# Tuning an antibody against a Lysobacter heavy metal transport protein

The starting design is an antibody Fv set against a mostly helical, positively charged patch of a heavy metal transport/detoxification protein from Lysobacter. All structures and outcomes here are computed rather than measured, and may not reflect real binding.

Target: MSTVPITHTILRAEGFSCPSCVEKIEKQVGRIDGVEKVKVYFASARIEIDHDTSKVSVDDLVATVAKAGYKSAPSAF

Starting design: VH: EVQLVESGGGLVQPGGSLRLSCAASGFTFDDYDLDWVRQAPGKGLEWVADVILTINHPIYNQRFKGRFTLSVDRSKNTLYLQMNSLRAEDTAVYYCARENKDIQALDYWGQGTLVTVSS VL: DIQMTQSPSSLSASVGDRVTITCKASQDIDDFLAWYQQKPGKAPKLLIYSYDNLQTGVPSRFSGSGSGTDFTLTISSLQPEDFATYYCQQLLILSYTFGQGTKVEIK

Predicted structure:
Amino acid sequence: MSTVPITHTILRAEGFSCPSCVEKIEKQVGRIDGVEKVKVYFASARIEIDHDTSKVSVDDLVATVAKAGYKSAPSAF
Amino acid sequence: EVQLVESGGGLVQPGGSLRLSCAASGFTFDDYDLDWVRQAPGKGLEWVADVILTINHPIYNQRFKGRFTLSVDRSKNTLYLQMNSLRAEDTAVYYCARENKDIQALDYWGQGTLVTVSS
Amino acid sequence: DIQMTQSPSSLSASVGDRVTITCKASQDIDDFLAWYQQKPGKAPKLLIYSYDNLQTGVPSRFSGSGSGTDFTLTISSLQPEDFATYYCQQLLILSYTFGQGTKVEIK
């Protein structure tokens, strides 16, 4: 298969209500085809995702995080 | 009390269009997602689409190839499913269901509305 | 899409029997599984969420177990009102797919 560049996306949520929400987000985002890595930072409400944009877009990631109960938006850091 | 009331079903010829409605009450609309699930006569359940109400974002089962479109009227707490280019295999009872994001399940269902597509 | 396969397709049992229905996912769905009961002519009703949590108002004779790809719904002592079709559903990855259903008939 051809190699597609992996994009690093940072999403910033409005805040997380509990640590178990971190696990839910990581599970649901991490299982999306095209996601190589996901890391949620509880205190800063930051979600970092390495993904193949040809398989999963930033909008798809935002929607998945919203399915888990948290609004988010792209952020520079 | 949570209520989901579907309407708009009926008989339609192949190639036709139909708009289904799901009127929701008894809960804070934006705290949940709403789903459409269908069931052909004598068959199992098939997920059709949902909307993430907090961000007004629709998601579709790709099997329907853009023939179905969701929209929301927040002043009426109503979800619509616009179905175009209908085929015989779209004949089904269409259920509206509330998706509870905390438990990750469809915790309340309407009684369904029947769509019949026949020549 | 994740395929959900239920076994058996149908079964007949007597009142008081222990009934076991299985659901197998084509890939690991962690604990993102729900069970629904549907009686003829009625909408489905949620029984169990997150694979083993009983929904409010559901009798304690219903229970769920399993993890990953293999899940089980158990009815410990079948009652006449349990005549229905049962569906599993995965809710990890969209599209949220259902099993094909298991029809339980009471002799």

Numbering runs sequentially along each chain, and binder residues are marked heavy or light.

Heavy D33, D50 and E99 surround target K67 with salt bridges, with light Y96 alongside. Heavy I52, I55 and H57 cover the surface around target A63 and A66, while heavy K101 and Q104 hydrogen-bond to target K24. The light chain's CDR-L1 and CDR-L3 loops meet target K27, Q28 and R31.

Each candidate is compared with the template, the best design so far.

## 1. Heavy Q104N

Heavy Q104, in CDR-H3, hydrogen-bonds to target K24. If you shortened it to asparagine, what would you anticipate for binding?

Prediction: An improvement. This becomes the template.

Asparagine keeps the bond, and the backbone of light L92 gains one to target Q28. The shorter amide may let the partners settle together differently.

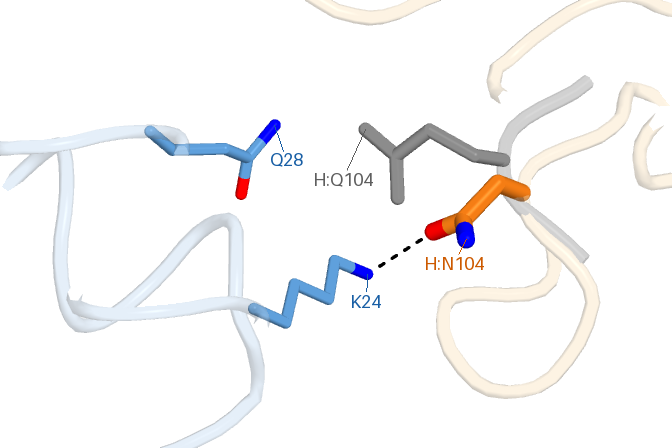
Heavy Q104N, with the old side chain in gray, the new one in orange, and target K24 and Q28 in blue. These views use one predicted model apiece and draw its polar contacts as dashes; the discussion ignores those that don't recur across predictions.

## 2. Heavy I55L and light D28R

Heavy I55 rests against target A66 and K71, while light D28 holds target R31 through a salt bridge and a backbone hydrogen bond. Do these mutations affect binding?

Prediction: They seem to, weakening it greatly.

No reliable pose emerges. Repulsion between the new arginine and target R31 is plausible, but the two mutations' effects cannot be separated.

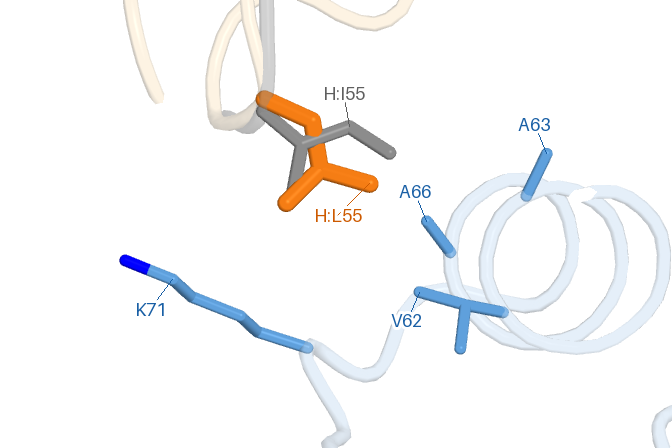
Heavy I55L, laid onto the template's pose beside target V62, A63, A66 and K71.

## 3. Heavy E99A and light Y96L

Heavy E99 forms a salt bridge with target K67, which light Y96 touches and hydrogen-bonds to. Would this pair hurt the binder's grip?

Prediction: Yes, severely.

The binder cannot be placed with confidence. Neither new side chain offers a charge or hydrogen bond, which probably leaves the lysine short of partners.

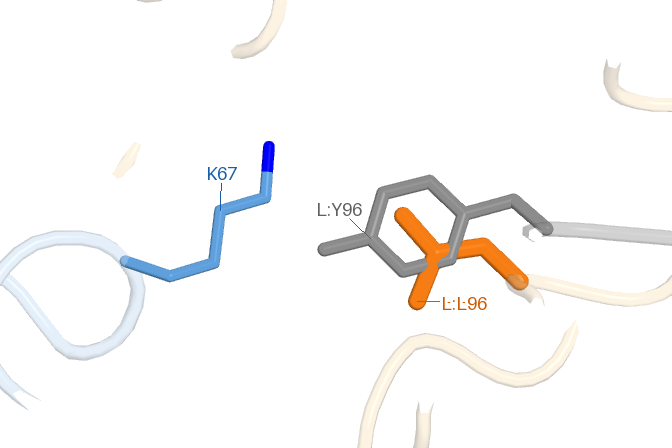
Light Y96L beside target K67.

## 4. Heavy D50G and light L92G

Heavy D50 pairs with target K67. Light L92 leans on target R31 and bonds through its backbone to target Q28. Does binding get better or worse with two glycines?

Prediction: Much worse, most likely.

The pose is too uncertain to read. Lost charge, lost packing or extra flexibility could each contribute.

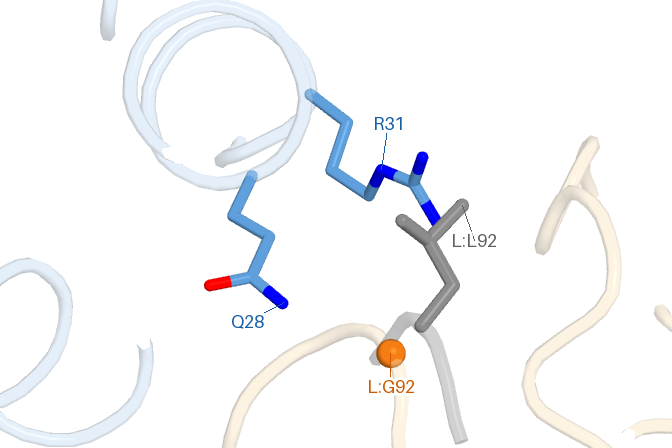
Light L92G near target Q28 and R31.

## 5. Heavy N56D

Heavy N56, in CDR-H2, has no consistent contact with the target. Could aspartate give a tighter hold?

Prediction: No, the hold stays similar, and the template is unchanged.

Aspartate finds no partner either, and heavy K101 loses a contact with target G69. Extra negative charge seems to offer little without a basic residue in reach.

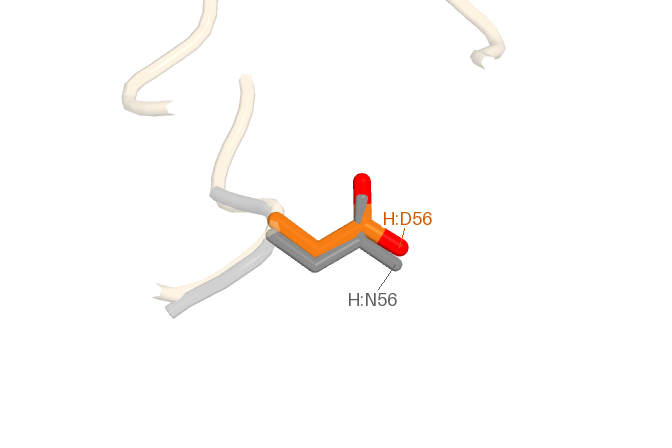
Heavy N56D, with no target residue near enough to show.

## 6. Light D30L and L92E

Light D30 forms a salt bridge with target K27, and light L92 contacts target Q28 and R31. What would you expect from mutating both?

Prediction: A decline in binding.

The pose shifts. Light L30 now touches target R31, and light E92 forms a salt bridge with it. That apparently fails to repay the losses, which include light D30's salt bridge and heavy K101's hydrogen bonds to target K24 and A66.

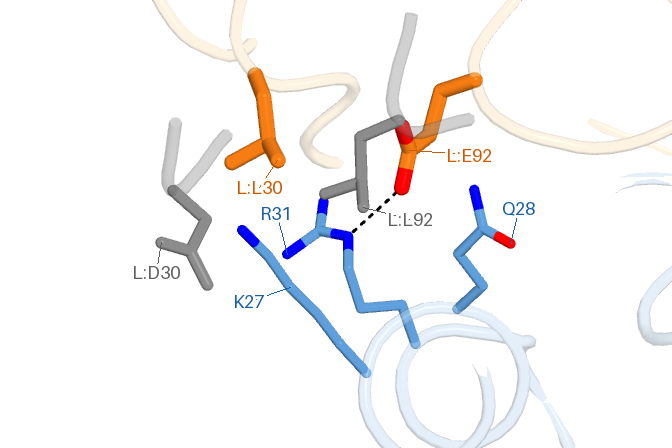
Light D30L and L92E with target K27, Q28 and R31.

## 7. Light D28L

Light D28, in CDR-L1, pairs with target R31. Does replacing it alone with leucine affect binding?

Prediction: It seems to, and binding weakens sharply.

No dependable pose remains. Leucine branches like aspartate but has no charge, suggesting that the salt bridge matters. Losing this acid may also explain candidate 2.

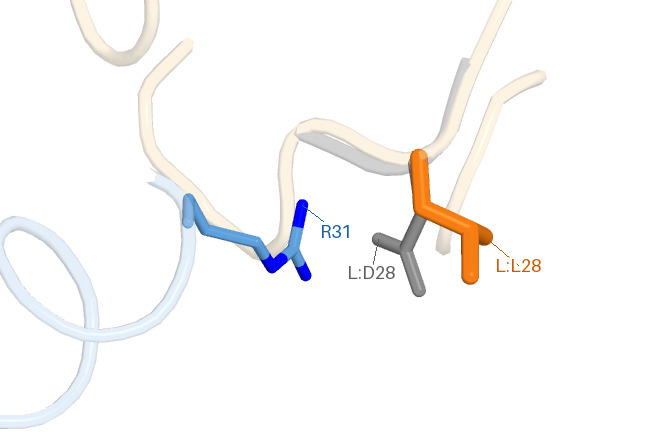
Light D28L, laid onto the template's pose next to target R31.

## 8. Heavy E99G and light I93L

Heavy E99 is one of the acids around target K67, and light I93 lies against target R31. Would these mutations loosen the grip?

Prediction: Yes, binding should weaken.

Light L93 touches target R31 and I32, and light L94 reaches target A63, but heavy G99 makes no lasting contact. The missing salt bridge is the likelier cause, as it may be in candidate 3, though neither isolates it.

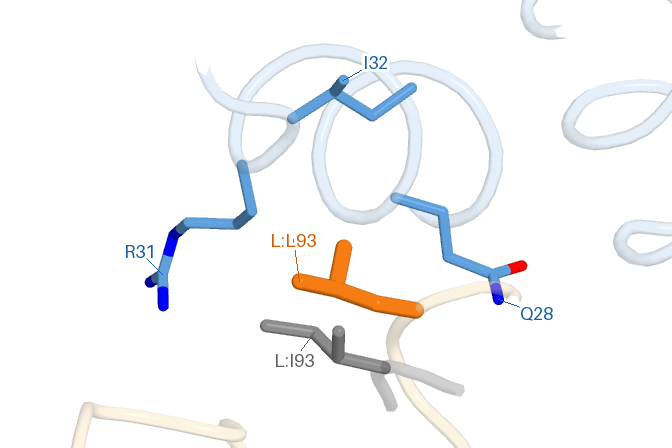
Light I93L with target Q28, R31 and I32.

## 9. Light I93G

Glycine removes the CDR-L3 side chain that light I93 rests on target R31. Is binding worse or better?

Prediction: Better, most likely. This is the new template.

The glycine backbone hydrogen-bonds to target Q28, light D30 gains a salt bridge to target R31, and light L94 settles against target D60 and A63. Light D28 loses its backbone bond but keeps its salt bridge, and heavy K101 gives up some contacts. Glycine may free the loop to fit more closely than isoleucine or leucine allows.

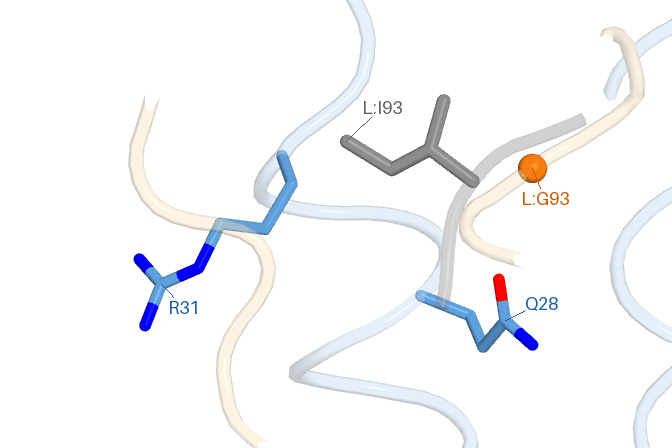
Light I93G beside target Q28 and R31.

## 10. Light D28E and F32G

Light D28 pairs with target R31, while the ring of light F32 covers target K27 and Q28. Could these mutations tighten the hold?

Prediction: No, the hold is far looser.

Neither new residue keeps a steady contact, and backbone bonds to target K24 and Q28 disappear elsewhere. The longer acid may be misplaced, the missing ring may leave a gap, or both.

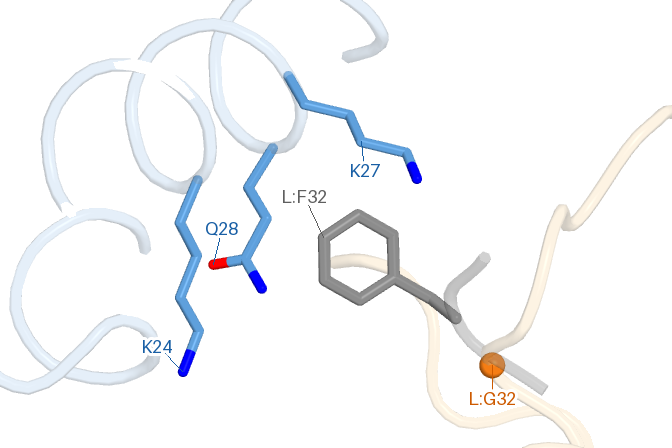
Light F32G with target K24, K27 and Q28.

## 11. Heavy I59L and light F32L

Heavy I59 only grazes target K67, and light F32 sits on target K27 and Q28. What would you anticipate with leucine at both?

Prediction: Essentially no change, so the template stays.

Heavy L59 remains peripheral. Light L32 keeps contact with target Q28, although light G93 loses its bond there. A sizeable hydrophobic side chain may be enough at light position 32.

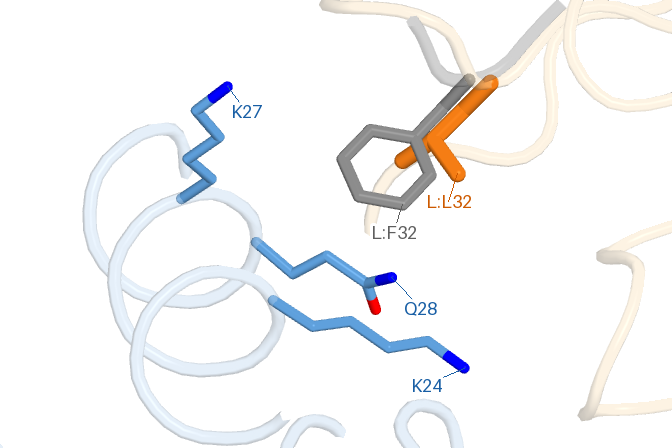
Light F32L with target K24, K27 and Q28.

## 12. Heavy H57Y

Heavy H57, in CDR-H2, touches target A63. Does tyrosine make a difference to binding?

Prediction: It doesn't appear to, and the mutation is not kept.

Tyrosine retains that contact, reaches target D59 and hydrogen-bonds to target D60. The contacts do not explain why no benefit follows.

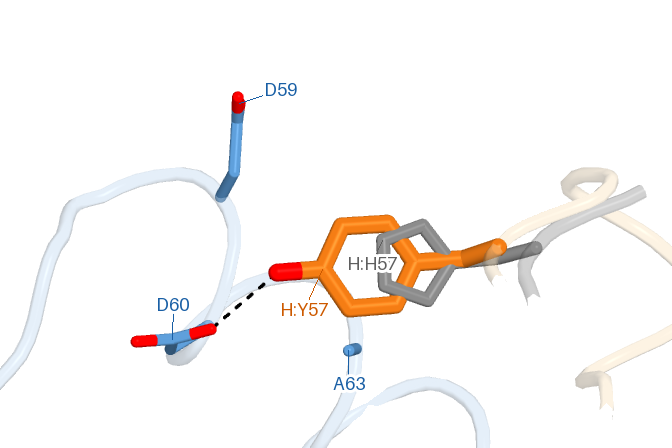
Heavy H57Y near target D59, D60 and A63.

## 13. Heavy D33N

Heavy D33, in CDR-H1, forms a salt bridge with target K67. Would asparagine hurt the grip?

Prediction: Yes, it would weaken binding.

Heavy N33 merely brushes the lysine. Asparagine is nearly the same size as aspartate but neutral, so charge is probably what this position contributes.

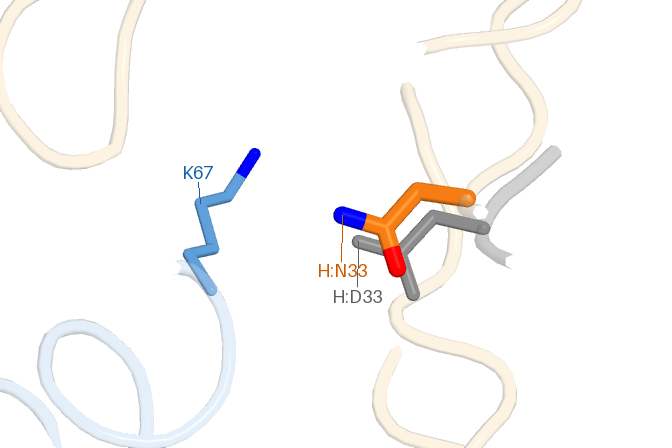
Heavy D33N beside target K67.

## 14. Heavy K101S and N104Q

Both CDR-H3 residues hydrogen-bond to target K24, heavy K101 through its backbone. Is binding better or worse with serine at 101 and the original glutamine at 104?

Prediction: Better, most likely. Both mutations enter the template.

Heavy S101 keeps the backbone bond, heavy Q104 rests against target K24, and light L91 gains a backbone bond to target Q28. Removing a lysine may ease repulsion from this basic surface. Asparagine was favored in candidate 1, so either serine outweighs its reversal or the preference depends on context.

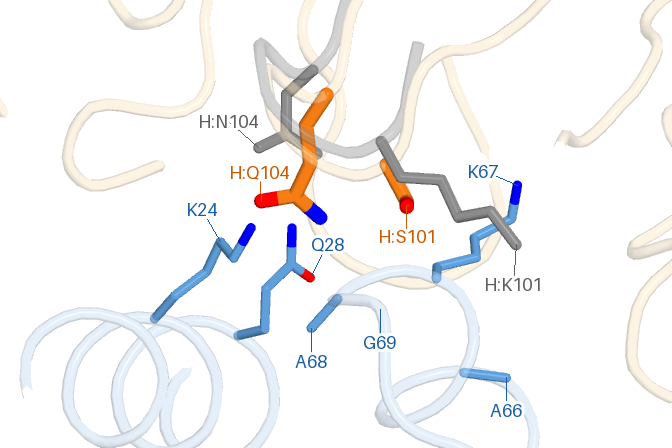
Heavy K101S and N104Q with target K24, Q28 and A66 through G69.

## 15. Light Y96F

Light Y96, in CDR-L3, lies against target K67 and hydrogen-bonds to it. Could dropping its hydroxyl give a tighter hold?

Prediction: No, the hold stays similar. The template keeps tyrosine.

Phenylalanine loses the bond but still touches the lysine, while a few contacts elsewhere come and go. The hydroxyl seems dispensable when the ring remains.

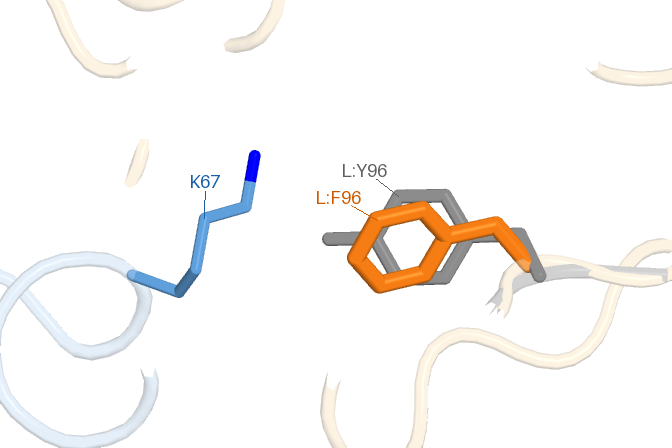
Light Y96F beside target K67.

## 16. Light D30E and D31E

In CDR-L1, light D30 forms salt bridges with target K27 and R31, and light D31 with target K27. What would you expect from lengthening both acids?

Prediction: Improved binding. Both are carried forward.

Light E30 lies along both target residues, keeping only the bridge to R31, while light E31 pairs with target K27. Heavy I52 gains contact with target A66, and light L94 with target T64. The extra reach may let the binder seat better while preserving charge pairing, though neither mutation is tested alone.

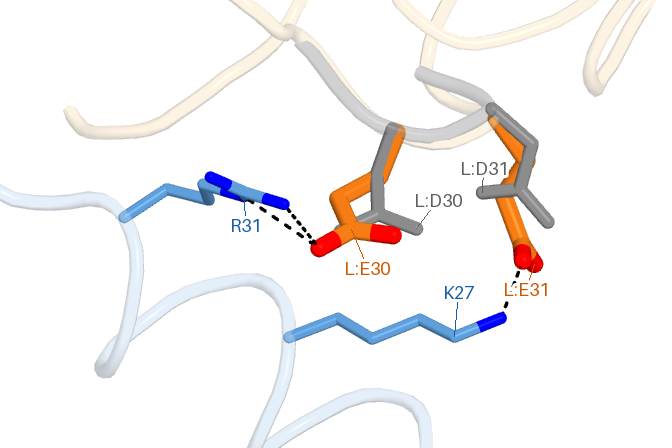
Light D30E and D31E with target K27 and R31.

## 17. Heavy S101V and light L91H

The backbones of heavy S101 and light L91 hydrogen-bond to target K24 and Q28, respectively. Does changing their side chains affect binding?

Prediction: It seems to, with a large loss.

The binder adopts a different pose without either bond. Heavy V101 touches target Q28 and K67, and light H91 has no stable contact. The new side chains may not fit the loop arrangement those bonds require.

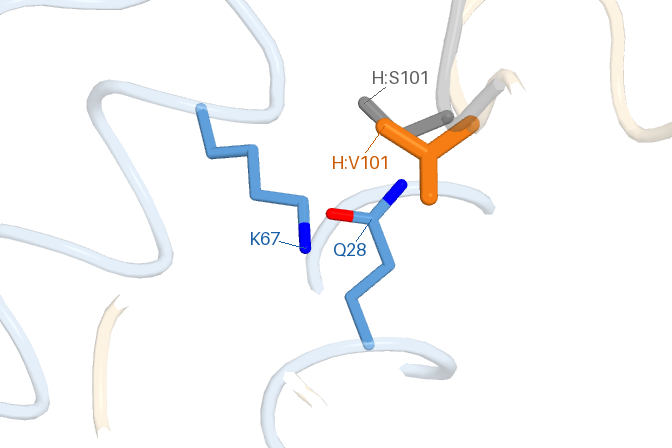
Heavy S101V with target Q28 and K67, with the template laid onto the new pose.

## The final design

Candidate 16 is the best overall, with a confidently modelled interface and far better predicted binding than the start. It carries heavy K101S and light D30E, D31E and I93G, with heavy position 104 back at glutamine.

Final design: VH: EVQLVESGGGLVQPGGSLRLSCAASGFTFDDYDLDWVRQAPGKGLEWVADVILTINHPIYNQRFKGRFTLSVDRSKNTLYLQMNSLRAEDTAVYYCARENSDIQALDYWGQGTLVTVSS VL: DIQMTQSPSSLSASVGDRVTITCKASQDIEEFLAWYQQKPGKAPKLLIYSYDNLQTGVPSRFSGSGSGTDFTLTISSLQPEDFATYYCQQLLGLSYTFGQGTKVEIK

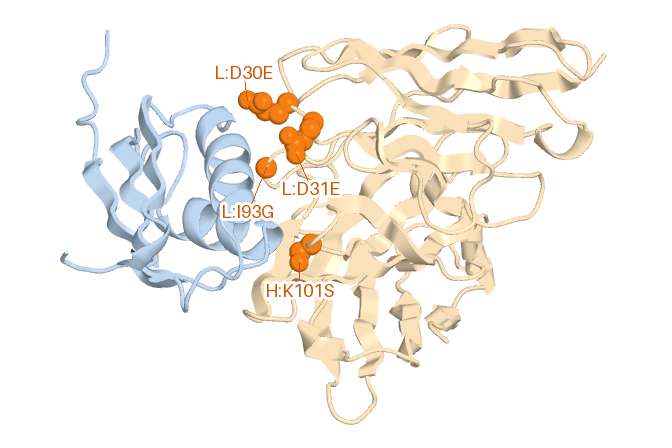
The final complex, with the target in pale blue, the binder in pale orange, and side chains that differ from the start as orange spheres.

## What this target wants

The predictions favor well-placed acids: heavy D33, D50 and E99 around target K67, light D28 at target R31, and glutamates at light 30 and 31 facing target R31 and K27. The clearest evidence is for heavy D33 and light D28, each mutated alone.

They also favor hydrophobic bulk at light 32, either phenylalanine or leucine, and accept tyrosine or phenylalanine at light 96. Heavy I52 and I55 and light L94 supply packing around target A63 and A66, as light L92 does at target Q28 and R31. Small residues appear to suit light 93 and heavy 101, where the backbone bonds to target Q28 and K24.

The predictions argue against neutralizing or reversing the paired acids. With less certainty, since these mutations came in pairs, they also discourage stripping light 32 or 92 to glycine and combining valine at heavy 101 with histidine at light 91.